Researcher: The target is a winged helix family transcriptional regulator from Streptomyces.

Target sequence: MIRFPAPPPSPSPPPPGRRGAHRATGGVPALRWPEQADVVEELRLRKVPRLLLVHPGEQPPTTLDPMEDWVRLPVDERELRVRCETLRARAAQRRPAIDTQNVLRFAGRHLPLAAGEAEIARLLIESYGSVVSRHVLAARVWPEDRSGRRNALDVRILRTRRRVAPLGLFIKTVRQRGYLLHADVDEGAV

Starting binder, 64 residues: DEELFKNPEELIIDMEDAVKYLDPDEKKNLIKLFEKYYKKFEKKGELSPKQKEKIEELFEELKQ

Co-folded model of the target and the binder:
């Protein structure tokens, strides 16, 4: 039986995910429900896999989010580990991956990318769902060229956008910020 | 000076994608680049009549 300590009284709560990420769960946050609902909501917005620990007598949340699961306390360590492993596996299946041979994988499908496309895709995947600035993208594709290469980057983004679309992946332009990669299933979940 | 488009077909494909995927500000940023390469291919005699017609049609769509 694993016991989870009550949150300490604190004038400022620690950053979300840091506390739960280290609590015997292989890095998956395990959060008390409903006491840590603020943290749960923040992790939901960030699409971080999380396990809710529901007190006896409390109503568990109703959710269809594959990044979220719950167990009723008390819970043994073996069950906790298996549920966290399952959450991590689900999270890994819901984001794209690209290997050292420039093969992009998502949603049970795969696609080889040309080198310039692969470097853009790799950066966008590393920050999946978050904006990557034009400067960072240009520096990855042209590490020896400090000119900024505005038109060349725009063409490379356009080509990468075309290549990833059949896998259900989309590059969104965030005006004056840069680009992010997301999926149709992410749009449907919103 | 880099070669972003090796032949007219690469230019046409990327122009079609620009019509499909880009917002008006993004399209505006690329129009001058596409015009530069269109003139380059035309000067070299590398455009068929069908390719020229298609590219002119795509410019009309990009400028909307």
């Amino acid at each position: 039986m694993i016991r989870f300590p009550a949150p300490p009284p604190s004038p400022s709560p620690p950053p979300p995910g840091r506390r739960g990420a280290h609590r015997a769960t292989g890095g998956v946050p395990a959060l008390r429900w409903p006491e840590q609902a603020d943290v749960v909501e923040e992790l939901r917005l960030r699409k971080v896999p999380r396990l809710l620990l529901v007190h006896p007598g409390e109503q568990p949340p109703t959710t269809l989010d594959p990044m979220e699961d719950w167990v009723r306390l008390p819970v043994d360590e073996r069950e906790l580990r298996v549920r966290c492993e399952t959450l991590r596996a689900r999270a890994a299946q819901r984001r794209p991956a690209i290997d050292t041979q420039n093969v992009l994988r998502f949603a049970g499908r795969h696609l080889p990318l040309a080198a310039g496309e692969a470097e853009i895709a790799r950066l966008l995947i590393e920050s999946y769902g978050s904006v990557v600035s034009r400067h960072v993208l240009a520096a990855r594709v042209w590490p020896e060229d400090r000119s900024g290469r505005r038109n060349a980057l725009d063409v490379r983004i356009l080509r990468t956008r075309r290549r990833v679309a059949p896998l259900g992946l989309f590059i969104k332009t965030v005006r004056q910020r840069g680009y992010l990669l997301h999926a149709d299933v992410d749009e449907g979940a919103v | 000076d880099e070669e972003l488009f090796k032949n007219p077909e690469e230019l046409i494909i990327d122009m079609e994608d620009a019509v499909k995927y880009l917002d008006p500000d993004e399209k505006k940023n690329l129009i001058k680049l596409f015009e530069k390469y269109y003139k380059k291919f035309e000067k070299k005699g590398e455009l068929s009549p069908k390719q020229k017609e298609k590219i002119e049609e795509l410019f009309e769509e990009l400028k909307q």

Modeller: The structures and binding outcomes discussed here all come from computational prediction, and none has been measured.

Researcher: Describe the binding consequence of the L22S/N29R variant. Position 22 is in a loop, and 29 is on the binder's second helix.

Modeller: Improvement, by prediction, and a plain one, so this variant becomes the baseline. Asn29 only grazes the target's Asn151. Arg29 forms a salt bridge with the target's Asp154 and lies against Arg134, despite the like charge there. Ser22 gives up most of Leu22's packing on the target's Leu158, while the binder's Asp23 now packs on Thr173. The new salt bridge plausibly helps, but the two substitutions are not separated.

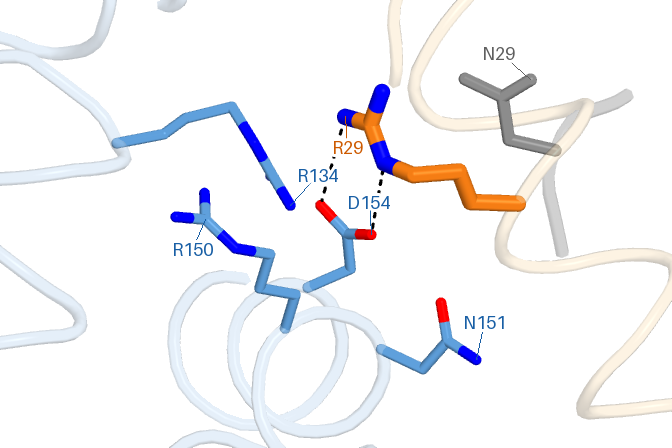
L22S/N29R variant at position 29, with the old side chain in gray, the new one in orange and the target's Arg134, Arg150, Asn151 and Asp154 in blue. Here and below, any dashes link polar atoms that lie close in one sampled model; the description keeps to bonds found in a majority of the models.

Researcher: Suppose someone swaps in A18L/E26H, one substitution on each helix. Would that be an upgrade for binding?

Modeller: No, a predicted downgrade, so the baseline stays. On helix 1, Leu18 packs on the target's Leu158, which Ala18 only brushes. On helix 2, Glu26 hydrogen-bonds to the target's Thr173 and Tyr179. His26 loses both and turns to Asp154, Ile157, Leu158 and Arg161. Losing the acid's polar contacts may cost more than the added packing returns, though the pair can't be split.

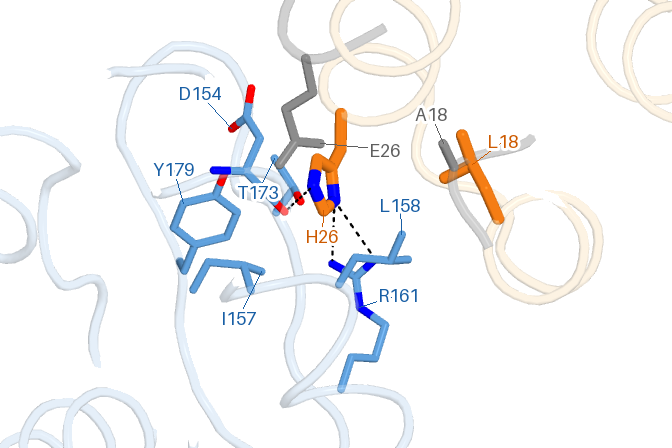
A18L/E26H variant, with the target's Asp154, Ile157, Leu158, Arg161, Thr173 and Tyr179.

Researcher: For the E10R/D14E variant, both on helix 1, indicate the direction of any change in binding to the target.

Modeller: Downward, and by a large margin in the prediction. Asp14 forms salt bridges with two target arginines, Arg159 and Arg162. Glu14, one carbon longer, keeps only the one with Arg159. Meanwhile Arg10 brings a positive charge near Arg159, where Glu10 has just a slight contact. Both changes weaken the charge match with this arginine-rich surface, which may explain the drop. The baseline is unchanged.

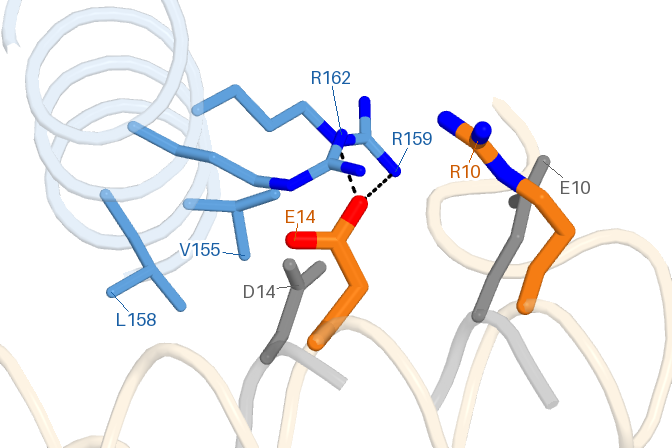
E10R/D14E variant, with the target's Val155, Leu158, Arg159 and Arg162.

Researcher: Does D23N/E26K strengthen the binding of the binder to the target? Position 23 is in the loop just before helix 2.

Modeller: No, binding gets much weaker in the prediction, and the baseline stands. Asp23 packs on the target's Thr173, and Asn23 has no steady contact. Glu26's hydrogen bonds to Thr173 and Tyr179 vanish, leaving Lys26 close to the target's Arg161. Placing a positive charge beside an arginine is a likely part of the problem, alongside the lost contacts.

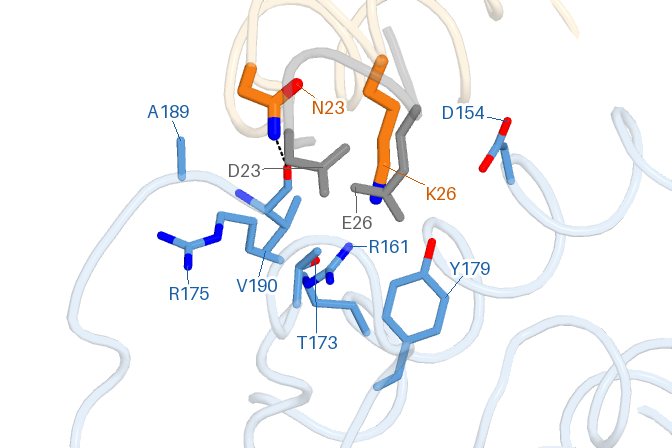
D23N/E26K variant, with the target's Asp154, Arg161, Thr173, Arg175, Tyr179, Ala189 and Val190.

Researcher: Classify the effect of L4E/R29S on interface affinity: enhancing, neutral, or detrimental? Position 4 is in the binder's N-terminal loop.

Modeller: Detrimental, according to the prediction, so the baseline is kept. Glu4 still packs on the target's Ala152, and its backbone still hydrogen-bonds to Arg159, just as with Leu4. Ser29 swaps Arg29's salt bridge with Asp154 for hydrogen bonds to Asn151 and Asp154. Elsewhere, the binder's Glu2 loses a salt bridge with the target's Arg156. The loss of charge pairing at position 29 is a reasonable suspect, but Glu4 can't be cleared.

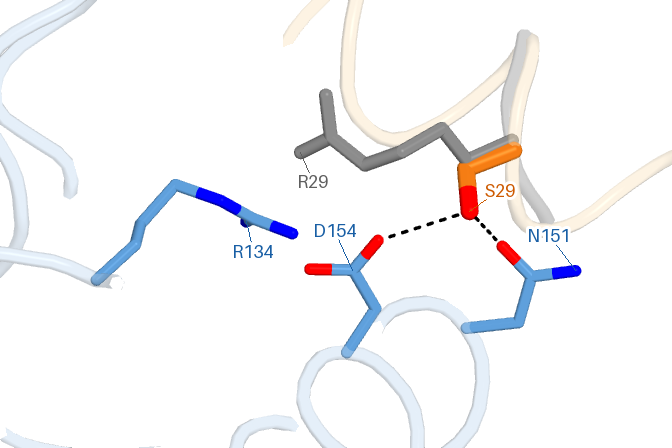
R29S from the L4E/R29S variant, with the target's Arg134, Asn151 and Asp154.

Researcher: I would like to ask whether I13L/D14E, two neighbours on helix 1, is bad news for the binding of the binder.

Modeller: Yes, very bad news in the prediction, and the baseline holds. Ile13 has a slight contact with the target's Arg162, and Leu13 has none that lasts. Glu14 again keeps the salt bridge with Arg159 but not the one with Arg162. Glu2's salt bridge with Arg156 goes too. The lost charge pairs may account for much of this, although Leu13 could contribute.

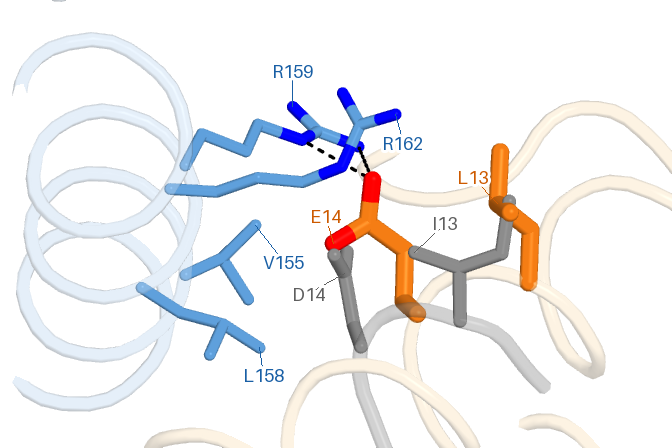
I13L/D14E variant, with the target's Val155, Leu158, Arg159 and Arg162.

Researcher: Describe the binding consequence of the D23L/L33M variant. Position 33 is on helix 2.

Modeller: Decline, as predicted, so the baseline remains. The contacts offer no explanation. Leu23 packs on the target's Thr173 as Asp23 does, and Met33 packs on Asn151 as Leu33 does. Whatever makes this variant worse isn't visible in the residues touched.

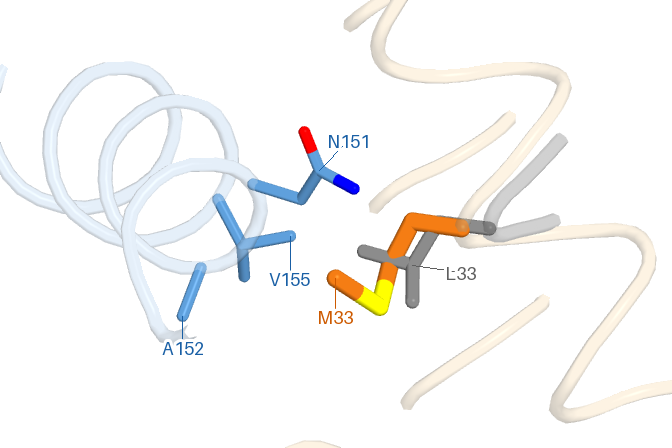
L33M from the D23L/L33M variant, with the target's Asn151, Ala152 and Val155.

Researcher: Suppose someone swaps in D23E/E26F. Would that be an upgrade for binding?

Modeller: No, a large downgrade in the prediction, and the baseline stays put. Glu23 actually gains polar contacts: a salt bridge with the target's Arg161 and hydrogen bonds to Thr173. Phe26 gives up Glu26's hydrogen bonds to Thr173 and Tyr179, packing instead on Asp154, Ile157, Leu158 and Tyr179. A bulky nonpolar ring may be a poor stand-in for an acid in these polar surroundings.

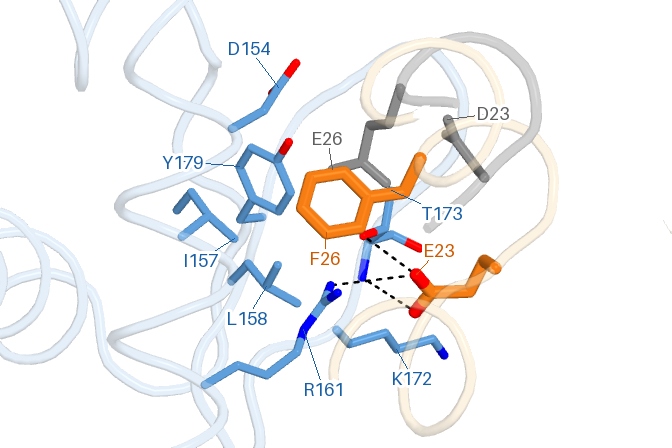
D23E/E26F variant, with the target's Asp154, Ile157, Leu158, Arg161, Lys172, Thr173 and Tyr179.

Researcher: For the D17A/L47A variant, indicate the direction of any change in binding to the target. Position 17 is on helix 1.

Modeller: Upward: binding plainly improves in the prediction, and this is the new baseline. Asp17 has a salt bridge with the target's Arg162. Ala17 loses it but packs on both Leu158 and Arg162. Neither Leu47 nor Ala47 has a steady target contact. Around them, the binder's Glu2 pairs with Arg149, Leu4 reaches Asn151 and Tyr21 packs on Arg162, while Asp14 loses its salt bridge with Arg162 and Asp23 most of its packing on Thr173. With gains and losses this mixed, the contacts don't settle why it improves.

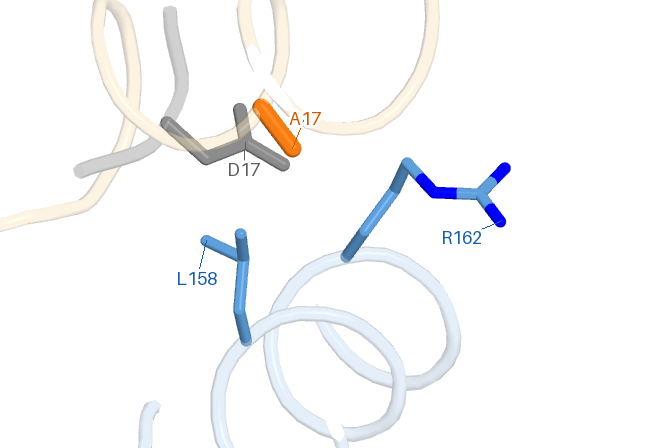
D17A from the D17A/L47A variant, with the target's Leu158 and Arg162.

Researcher: Does D23T/L30F strengthen the binding of the binder to the target? Position 30 is on helix 2.

Modeller: Yes, it strengthens predicted binding, again plainly, and it becomes the baseline. Leu30 only skims the target's Asp154 and Leu158. Phe30 packs on both and on Val155 as well. Thr23 has the same slight contact with Thr173 as Asp23. Asp14 also regains its salt bridge with Arg162. The larger aromatic side chain probably helps by covering more nonpolar surface, though Thr23 comes with it.

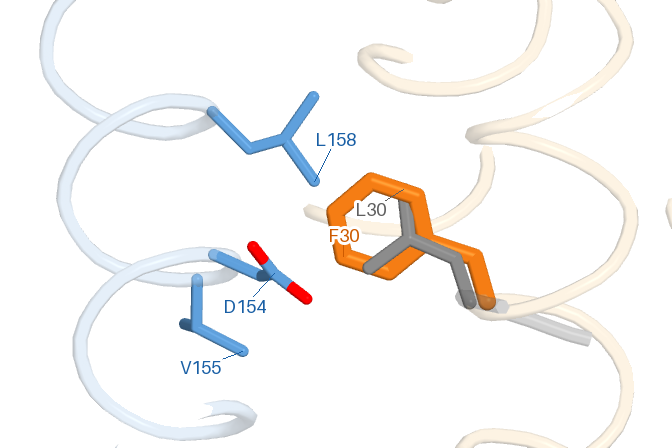
L30F from the D23T/L30F variant, with the target's Asp154, Val155 and Leu158.

Researcher: Classify the effect of D14Y/S22G on interface affinity: enhancing, neutral, or detrimental?

Modeller: Detrimental, strongly so in the prediction, and the baseline is unchanged. Tyr14 still packs on the target's Arg159 and hydrogen-bonds to it, but Asp14's salt bridges with Arg159 and Arg162 are gone. Gly22 drops Ser22's faint contacts with Leu158 and Arg161, and the binder's Ala18 no longer packs on Leu158. Removing a negative charge that faces two arginines is the likeliest cause, with Gly22 a possible accomplice.

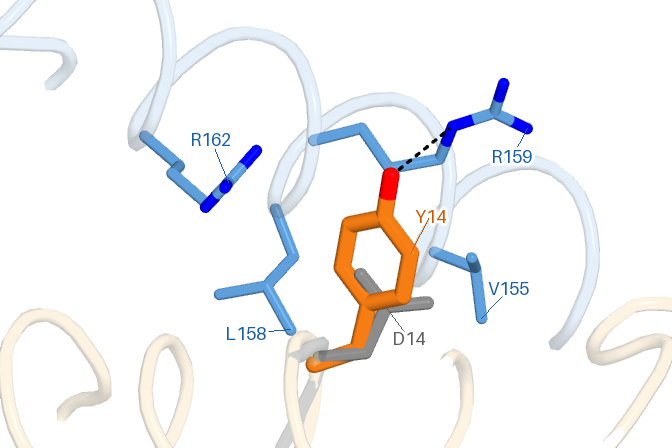
D14Y from the D14Y/S22G variant, with the target's Val155, Leu158, Arg159 and Arg162.

Researcher: I would like to ask whether K20E/F30G, with one substitution on each helix, is bad news for the binding of the binder.

Modeller: Yes, it's bad news by prediction, so the baseline stays. Phe30 packs on the target's Asp154, Val155 and Leu158, and Gly30, with no side chain, touches nothing steadily. Position 20 has no steady contact with either residue. Asp14's salt bridge with Arg162 is also lost. The missing ring is the natural explanation, although K20E is not tested alone.

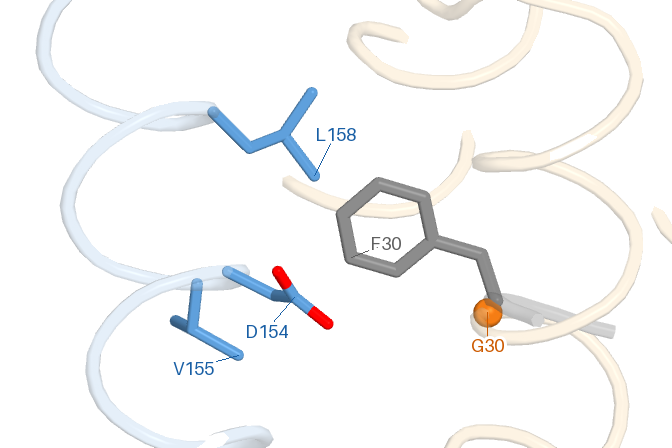
F30G from the K20E/F30G variant, with the target's Asp154, Val155 and Leu158.

Researcher: Describe the binding consequence of the F30Y/L33K variant. Both positions are on helix 2.

Modeller: Decline, and a steep one in the prediction, leaving the baseline in place. Tyr30 hydrogen-bonds to the backbone of the target's Asp154 and packs on Asp154 and Leu158, but loses Val155. Lys33 keeps Leu33's packing on Asn151, adding a hydrogen bond there and a salt bridge with Asp154. Even so, Asp14 loses its pairing with Arg162. Putting polar groups where nonpolar ones sit may be costly, and the extra polar contacts evidently don't compensate.

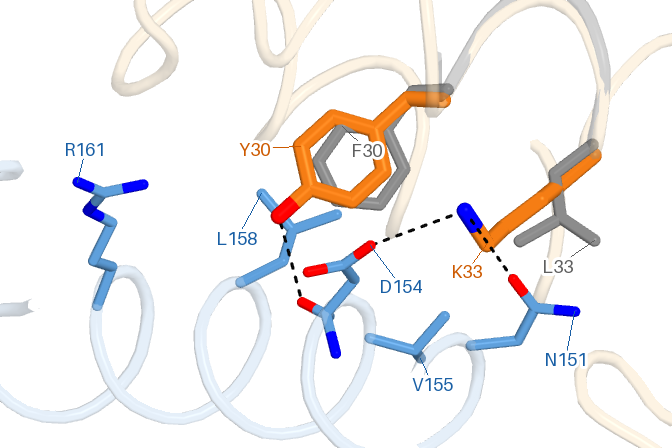
F30Y/L33K variant, with the target's Asn151, Asp154, Val155, Leu158 and Arg161.

Researcher: Suppose someone swaps in F30Y/L33F. Would that be an upgrade for binding?

Modeller: No, a predicted downgrade, and the baseline holds. Tyr30 again packs on the target's Asp154 and Leu158 but not Val155. Phe33 reaches further than Leu33, covering Asn151, Asp154 and Val155. In the N-terminal loop, Leu4 gains Val155 while Phe5 loses it, and Asp14's salt bridge with Arg162 disappears. The bulkier ring at 33 may displace neighbouring contacts, but Tyr30 shares the blame.

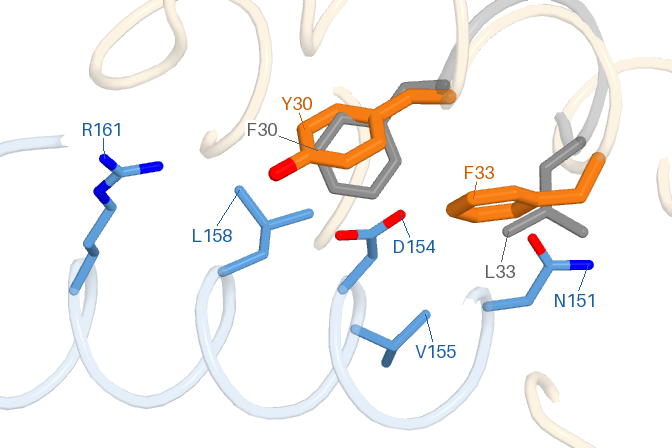
F30Y/L33F variant, with the target's Asn151, Asp154, Val155, Leu158 and Arg161.

Researcher: For the A17D/K44N variant, indicate the direction of any change in binding to the target. Position 44 is on helix 2.

Modeller: Downward: predicted binding deteriorates, and the baseline remains. Asp17 packs on the target's Leu158 and Arg162 as Ala17 does, and adds a salt bridge with Arg162. Yet Asp14 loses its own salt bridge with Arg162, and Ile13 its packing there. Position 44 has no steady contact before or after. Perhaps two nearby acids compete for one arginine, so the added charge brings no net gain.

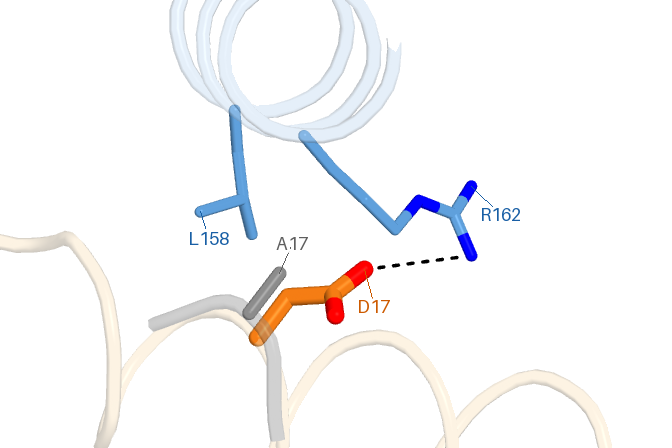
A17D from the A17D/K44N variant, with the target's Leu158 and Arg162.

Researcher: Does L4F/A18H strengthen the binding of the binder to the target?

Modeller: No, binding gets far weaker in the prediction, and the baseline is kept. In that baseline, Leu4 packs on the target's Asn151 and Ala152, with its backbone hydrogen-bonded to Arg159, and Ala18 packs on Leu158. For the variant, the model can't place the binder reliably, so there are no new contacts to compare. Two larger side chains at close-packed positions may simply not fit.

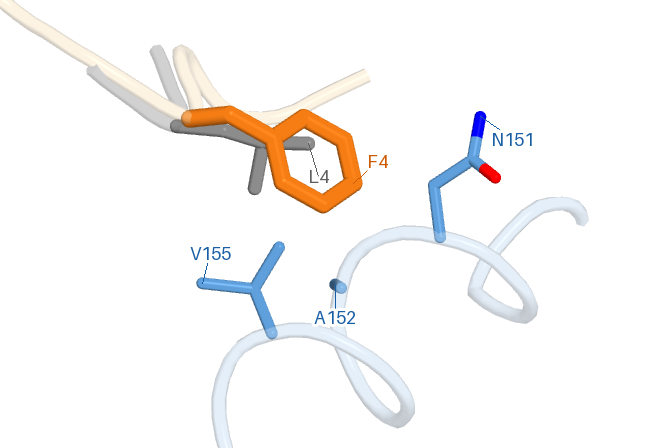
L4F from the L4F/A18H variant, laid onto the earlier design's pose, with the target's Asn151, Ala152 and Val155.

Researcher: Classify the effect of D14Q/L33D on interface affinity: enhancing, neutral, or detrimental?

Modeller: Detrimental, by a wide margin in the prediction, so the baseline stands. Asp14 pairs with the target's Arg159 and Arg162, and Leu33 packs on Asn151. Here too the predicted placement is too uncertain to read contacts from. Gln14 has no charge to offer the arginines, and Asp33 replaces a nonpolar side chain with a charged one. Either could be harmful.

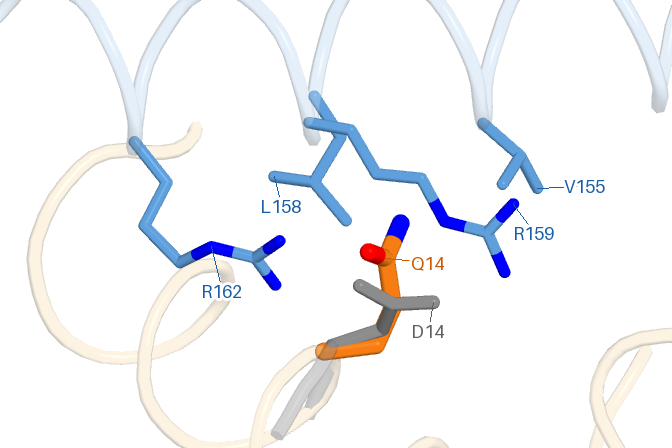
D14Q from the D14Q/L33D variant, laid onto the earlier design's pose, with the target's Val155, Leu158, Arg159 and Arg162.

Researcher: I would like to ask whether F5L/E10D is bad news for the binding of the binder. Position 5 is in the N-terminal loop, and 10 is on helix 1.

Modeller: No, neither good nor bad: predicted binding stays about the same, and the baseline is not replaced. Phe5 packs on the target's Val155, while Leu5 only brushes Arg159. Asp10 loses Glu10's slight contact with Arg159, and Asp14's salt bridge with Arg162 goes as well. Those losses would suggest a decline, so the contacts don't explain the result.

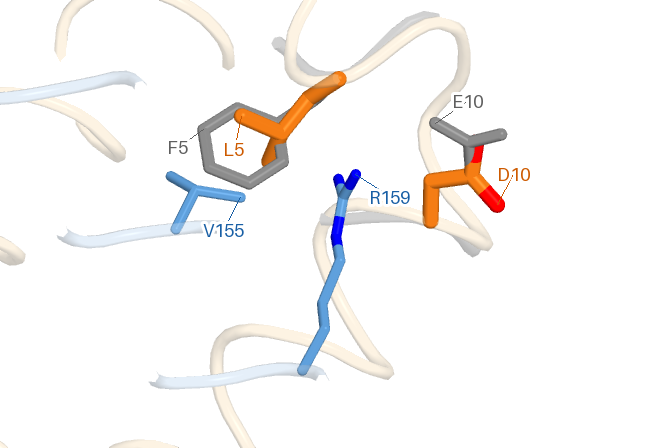
F5L/E10D variant, with the target's Val155 and Arg159.

Researcher: Which design is the overall best, then?

Modeller: The baseline carrying L22S, N29R, D17A, L47A, D23T and L30F. It is predicted to bind far better than the starting design, and its modelled interface is confident.

Final design: DEELFKNPEELIIDMEAAVKYSTPDEKKRFIKLFEKYYKKFEKKGEASPKQKEKIEELFEELKQ

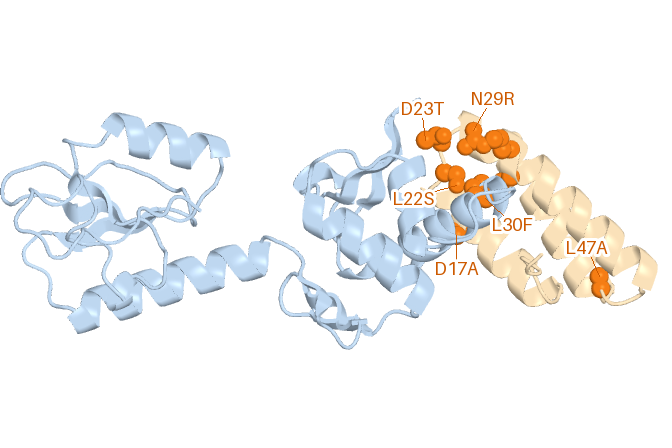
The whole final complex, with the target in pale blue, the binder in pale orange and the side chains that differ from the start as orange spheres.

Researcher: What does this target want from a binder?

Modeller: The predictions favor an acid facing its arginines, nonpolar side chains around Val155 and Leu158, and a positive charge only where Asp154 can pair with it.

Position 14 gives the most consistent signal. Asp pairs with Arg159 and Arg162, and every variant with Glu, Tyr or Gln there is predicted far worse, though always with a second substitution. At position 26, Glu is likewise favored over His, Lys and Phe. At position 29, Arg does better than Asn or Ser, probably through Asp154.

For packing, position 30 favors Phe over Leu, Gly and Tyr, and position 33 favors Leu over Met, Lys, Phe and Asp. Leu4 and Ala18 are also best left alone: Glu or Phe at 4, and Leu or His at 18, all appear in weaker variants. At position 17, Ala is favored over Asp in both directions of the swap, even though Asp gains a salt bridge. Position 5 looks more tolerant, since Leu appears there without a predicted loss.

What to avoid is positive charge near the arginines, as with Arg10 or Lys26, and polar or oversized replacements at the packed positions. Because every variant pairs two substitutions, these single-position lessons remain inferences. Counting contacts is not enough either, as several variants gain them and are still predicted to bind less well.